# Design review: a nanobody against a Tremellales ChrR-like cupin domain

The surface this nanobody covers belongs to a ChrR-like cupin domain-containing protein from Tremellales. It combines a proline-rich loop running into polar and acidic residues, several neighbouring strands, and a stretch near the C-terminus. All structures and binding effects here are model predictions, not experimental findings.

Target sequence: MPKPELEFKHLTDFAWDRKEGFAQQILAYDEETGDTTKVVSRDPGHEQHGPPQVHTDFWEEVYILSGSIYDKGLKQWFRAGSYCCRPPGMIHGPYISCPNEGVKMFVNVRYVRKSDAPDNS

Starting nanobody: QVQLVESGGGVVQTGDSLMLSCTVSGHLSSFNIMGWFRQTPRKQREFVAAIRRSDDYTIYGNSVKGRFTVSRDNAKNMVYLRMNSLKPEDTAVYFCAVEDIELRGGGGGDDFDYWGQGTQVTVSS

The predicted pose of the binder on its target:
């Protein structure tokens, strides 16, 4: 099913999905494609230790709502009001969240359909 | 528990072809992306290629596009990397990986949680 029709609803009324080091709130979900709109809250001082990340089959847009995040690859902090658009294959991060506030981000994920895939040859 | 084992690495000459295999065992119902990465001692791990189990969508790193082909055999839970027109700069340890769908997207956890031990590919000048 596509993302459902939804009138204005305050963020506090969306369910939390708690993970290790962060939590997320799914605002809208397309069951057929997996396309997701969500808010992600990373805990203060949370650090990703793995290699730089890559999203292989989705576009990701992120807008920082509050706090800040340090990009270890770019060696730079990004604060509230920052935006990024990550096409499939973009190397990014890993990240450290602000030690005092963590970071809260609006995130949109759109999966590539095979018919829309770029030519890899 | 998910386990990944790479094979097919070796020493080859510039211009040669080689095929790597990765056997994936364990429960795979939550995984849709199988990928290949490579690493040299002085660099961070580089993305090479990935394939999506549901529809065979593929994506390649810029340095290998047009030369490498990723494929899979779901019946055998295997993923393959065919490497053509090999160059000395392709020399690396090659890792197979699968993504954990619960951790994908949104700046949360890591994209790939399960990794193989790696197989060495060496391309002589």

Residues are numbered sequentially along each chain, without an antibody numbering scheme. Each round is compared with the working design, the best one so far.

## Round 1: G109A

G109A in the binder is expected to leave affinity for the target roughly intact. This CDR3 position keeps its backbone hydrogen bond to target Gln53, and the added methyl rests against target Phe22. Elsewhere, binder Asp111 gains packing, while binder Lys65 and Arg104 lose contacts. The changes may cancel, and the substitution is not kept.

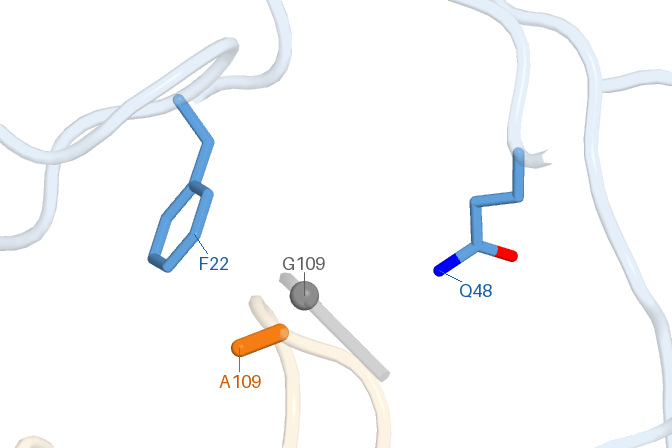
G109A near target Phe22 and Gln48, with the old side chain gray, the new one orange and target residues blue. Throughout, dashed lines are the polar contacts of just the one model drawn; only those that persist from model to model count as bonds in the text.

## Round 2: E102V

With E102V, the binder is predicted to grip the target far worse. Glu102 in CDR3 only grazes target Lys19 and Gln24, yet the valine variant cannot be placed reliably. Such light contact does not explain the loss, though attraction to the lysine or the loop's shape may be involved. Glu102 stays.

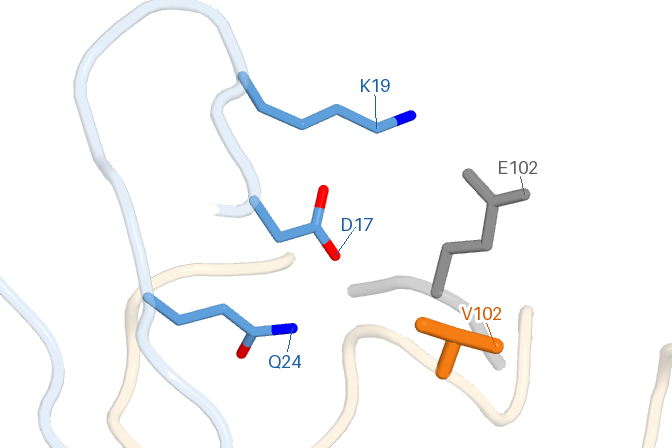
E102V with target Asp17, Lys19 and Gln24.

## Round 3: R52H, R104N and G108F

The R52H, R104N and G108F variant is modelled as a much worse binder than the working design. Arg52 in CDR2 and Arg104 in CDR3 both form salt bridges with target Asp57, and binder Gly108 hydrogen bonds through its backbone to target Gln48. No dependable complex emerges after the changes. Losing the positive charges is a plausible cause, but so is a bulky ring in a glycine-rich loop. None is kept.

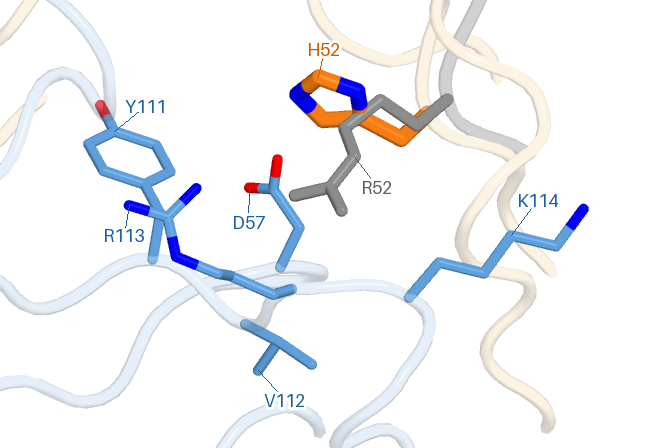
R52H with target Asp57, Tyr111, Val112, Arg113 and Lys114.

## Round 4: R52Y, Y57E and R104Y

If R52Y, Y57E and R104Y were made, binding would probably be severely compromised. The same arginines go, along with the CDR2 tyrosine that lies against target Asp57, Val112 and Ala117. The variant's placement is uncertain. Removing positive charge while adding a glutamate near target Asp57 could create repulsion, although the individual effects cannot be separated. The working design stands.

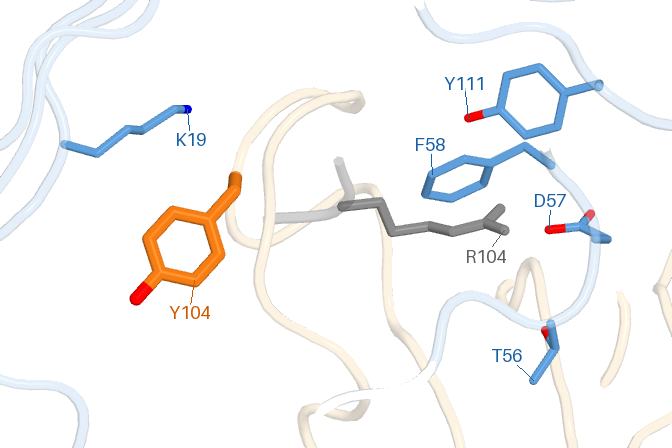
R104Y with target Lys19, Thr56, Asp57, Phe58 and Tyr111.

## Round 5: D111T

The D111T variant is predicted to bind less tightly than the working design. Asp111 in CDR3 touches target Gln53 and hydrogen bonds to target His55 and the backbone of Val54. With threonine, the model finds no clear binding arrangement. Its hydroxyl sits closer to the main chain and may not reach those partners, so aspartate stays.

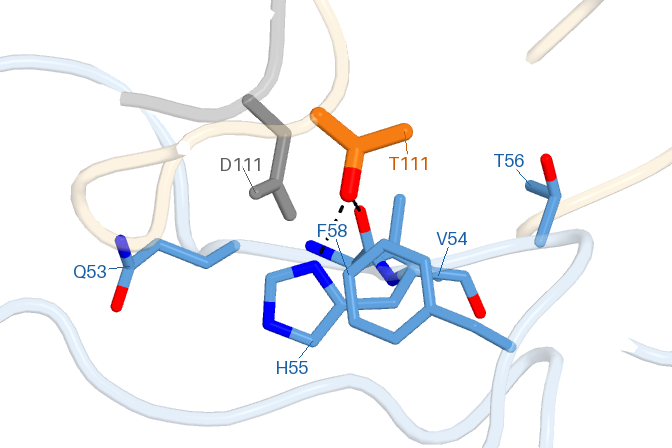
D111T with target Gln53, Val54, His55, Thr56 and Phe58.

## Round 6: D110L

Per the model, D110L probably lowers affinity sharply. Asp110 in CDR3 only skims target Gln48, Gly50 and Gln53, but the leucine variant has no well-defined position on the target. The contacts leave this unexplained; perhaps aspartate helps shape the loop. The substitution is dropped.

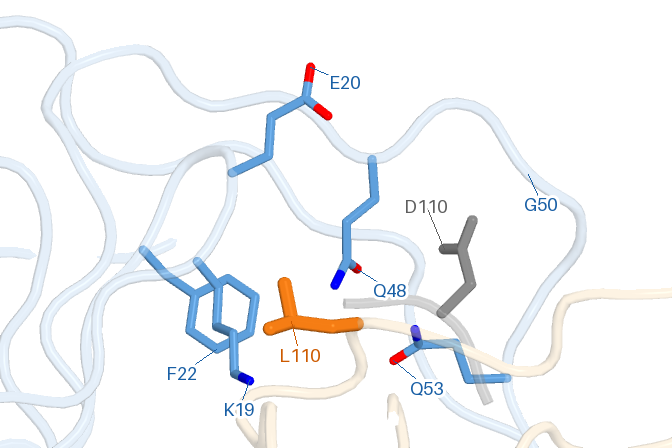
D110L with target Lys19, Glu20, Phe22, Gln48, Gly50 and Gln53.

## Round 7: D55F, G106R and G107S

D55F, G106R and G107S together are expected to raise affinity, and the binder shifts on the target. In CDR2, Asp55 contacted only target Lys114, whereas Phe55 lies along Val112, Arg113 and Lys114, whose hydrocarbon portions suit an aromatic ring.

In CDR3, the glycines' backbone hydrogen bonds to target Glu60 and Arg42 disappear. Arg106 instead bonds through its backbone to target Gln24 and leans on Tyr29, while Ser107 just brushes target Lys38. Binder Tyr57 gains a hydrogen bond to the backbone of target Thr56, and binder Arg52 loses its bond to the backbone of Val112. No single substitution can take the credit, and all three enter the working design.

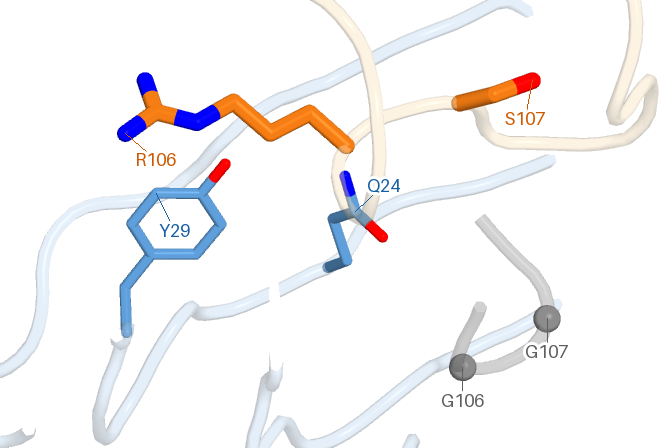
G106R and G107S with target Gln24 and Tyr29.

## Round 8: R104N

With R104N, the binder is predicted to grip the target worse. In the updated working design, Arg104 hydrogen bonds to the backbone of target Glu31, Glu32 and Thr33. It also rests on target Gly34 and Tyr111, and its own backbone bonds to target Tyr29.

Asn104 merely grazes target Gln24, the binder moves, and binder Gly105 loses its backbone bond to target Lys38. Arginine's reach and hydrogen-bond donors appear to anchor CDR3 in a way the shorter amide cannot. Arg104 is retained.

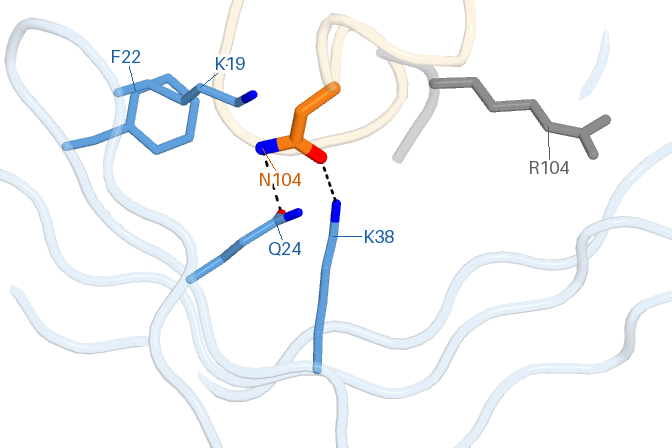
R104N with target Lys19, Phe22, Gln24 and Lys38.

## Round 9: I33Y, F55W and R104T

The I33Y, F55W and R104T variant is computed to be a far worse binder than the working design. Ile33 in CDR1 sits against target Thr56 and Asp57, and binder Phe55 covers target Val112 to Lys114. The variant yields no trustworthy complex. Losing the Arg104 anchor fits the previous round, but the larger rings could also crowd their sites. All three are discarded.

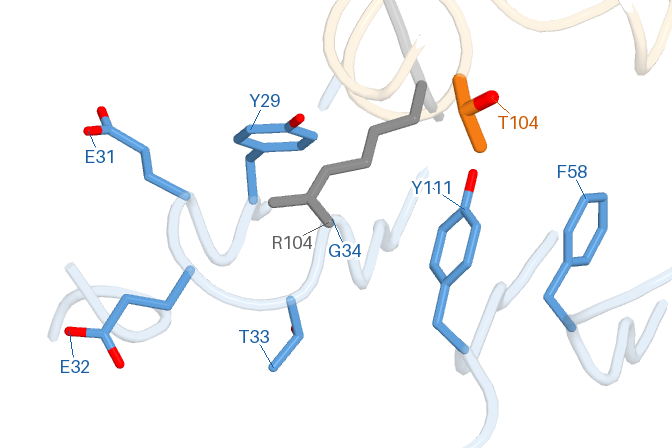
R104T with target Tyr29, Glu31, Glu32, Thr33, Gly34, Phe58 and Tyr111.

## Round 10: E99A

If E99A were made, binding would probably be little changed. Glu99 in CDR3 lies near the similarly charged target Asp57. Alanine removes that pairing but makes no lasting contact, and binder Arg104 stops packing against target Tyr111. Any relief of repulsion may be small or offset, and Glu99 remains.

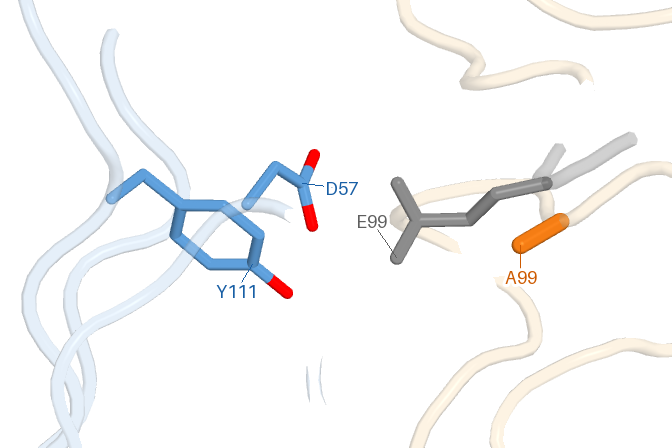
E99A with target Asp57 and Tyr111.

## Round 11: F55Y, R104I and G108N

The F55Y, R104I and G108N variant is predicted to bind much less tightly than the working design. Isoleucine cannot reproduce the side-chain hydrogen bonds from binder Arg104 to target Glu31 through Thr33. The other substitutions add a hydroxyl to the ring beside target Val112 to Lys114 and enlarge a glycine that skims target Phe22. The model cannot settle on a placement, so their roles stay unclear. None is carried forward.

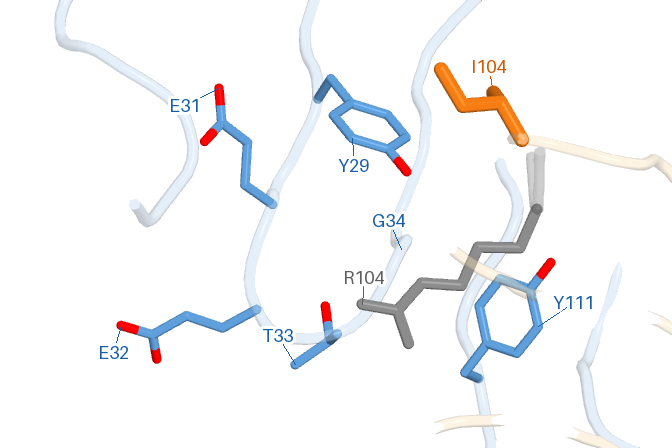
R104I with target Tyr29, Glu31, Glu32, Thr33, Gly34 and Tyr111.

## Round 12: I33E

Per the model, I33E probably causes a large drop in affinity. Binder Ile33 offers a nonpolar surface to target Thr56 and Asp57, and the glutamate variant has no reliable fit. A carboxylate here would likely be partly buried beside another negative charge. Isoleucine stays.

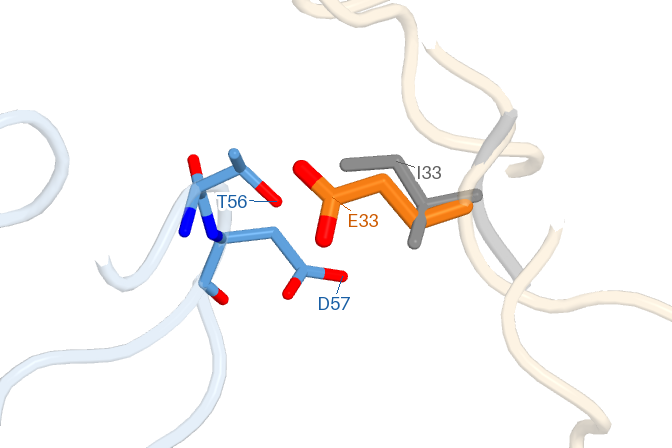
I33E with target Thr56 and Asp57.

## Round 13: F55Q

F55Q in the binder is expected to lower affinity greatly. Without the ring against target Val112, Arg113 and Lys114, the predicted complex becomes uncertain. The starting design managed with aspartate here, so the dependence on phenylalanine may be specific to the altered CDR3 and shifted fit. Phe55 is kept.

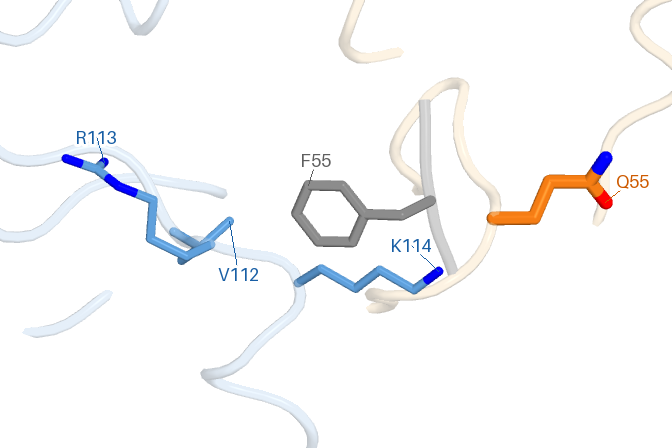
F55Q with target Val112, Arg113 and Lys114.

## Round 14: E99I, R106Y and D111V

With E99I, R106Y and D111V, the binder is predicted to grip the target far worse. The set removes the charge near target Asp57, replaces the arginine on target Tyr29, and takes away the carboxylate bonded to target His55. No convincing arrangement results. Valine branches close to the backbone, like the threonine tried earlier, but any of these changes could be responsible. The working design is unchanged.

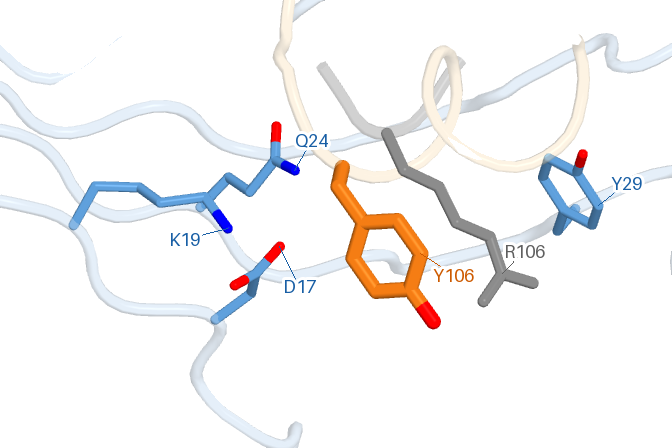
R106Y with target Asp17, Lys19, Gln24 and Tyr29.

## Round 15: D111H

The D111H variant is modelled as a better binder than the working design. Binder Asp111 hydrogen bonds to target His55 and packs against His55 and Phe58. His111 keeps the Phe58 contact and bonds instead to both the side chain and backbone of target Thr56. The imidazole seems to combine polar reach with a flat packing face, while removing a negative charge near target Asp57. It is adopted.

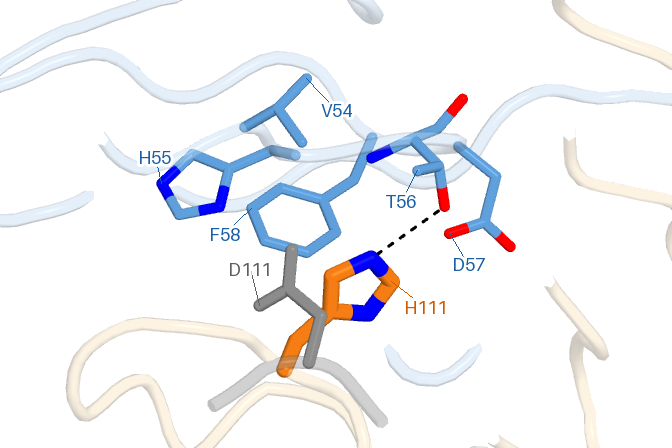
D111H with target Val54, His55, Thr56, Asp57 and Phe58.

## The resulting design

The best design carries D55F, G106R, G107S and D111H. It is predicted to bind far better than the starting nanobody, and its interface is modelled with confidence.

Final sequence: QVQLVESGGGVVQTGDSLMLSCTVSGHLSSFNIMGWFRQTPRKQREFVAAIRRSFDYTIYGNSVKGRFTVSRDNAKNMVYLRMNSLKPEDTAVYFCAVEDIELRGRSGGDHFDYWGQGTQVTVSS

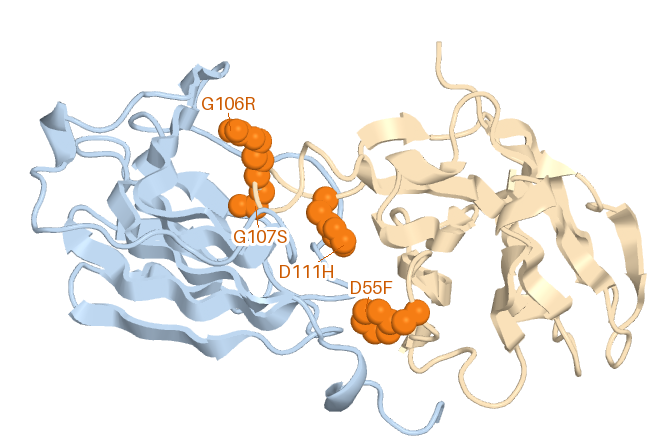
The whole final complex, with the target pale blue, the binder pale orange and side chains that differ from the start as orange spheres.

## What this target wants from a binder

The predictions favor close coverage of target Thr56 and Asp57. Binder Ile33, Phe47, Ala50, Ile59 and Phe112 pack around Thr56, and Tyr57 bonds to its backbone. Binder Arg52 and Asn32 give Asp57 a salt bridge and a hydrogen bond. Of these binder positions, only 33 is tested alone, and it favors isoleucine over glutamate.

Single substitutions also support a long, hydrogen-bond-donating arginine at binder position 104 for the target's Glu31 to Thr33 loop. They favor phenylalanine at binder position 55 against target Val112 to Lys114, and histidine at binder position 111 against target Thr56 and Phe58. Binder Arg106 and Ser107 are supported only as part of a combination.

The predictions argue against shortening binder Arg104, replacing Phe55 with glutamine, putting threonine at position 111, or adding acid at position 33 beside target Asp57. Binder Glu102 and Asp110 make little contact, yet hydrophobic replacements fare poorly in the starting design. Alanine at binder position 99 or 109 is tolerated where tried, with no predicted gain.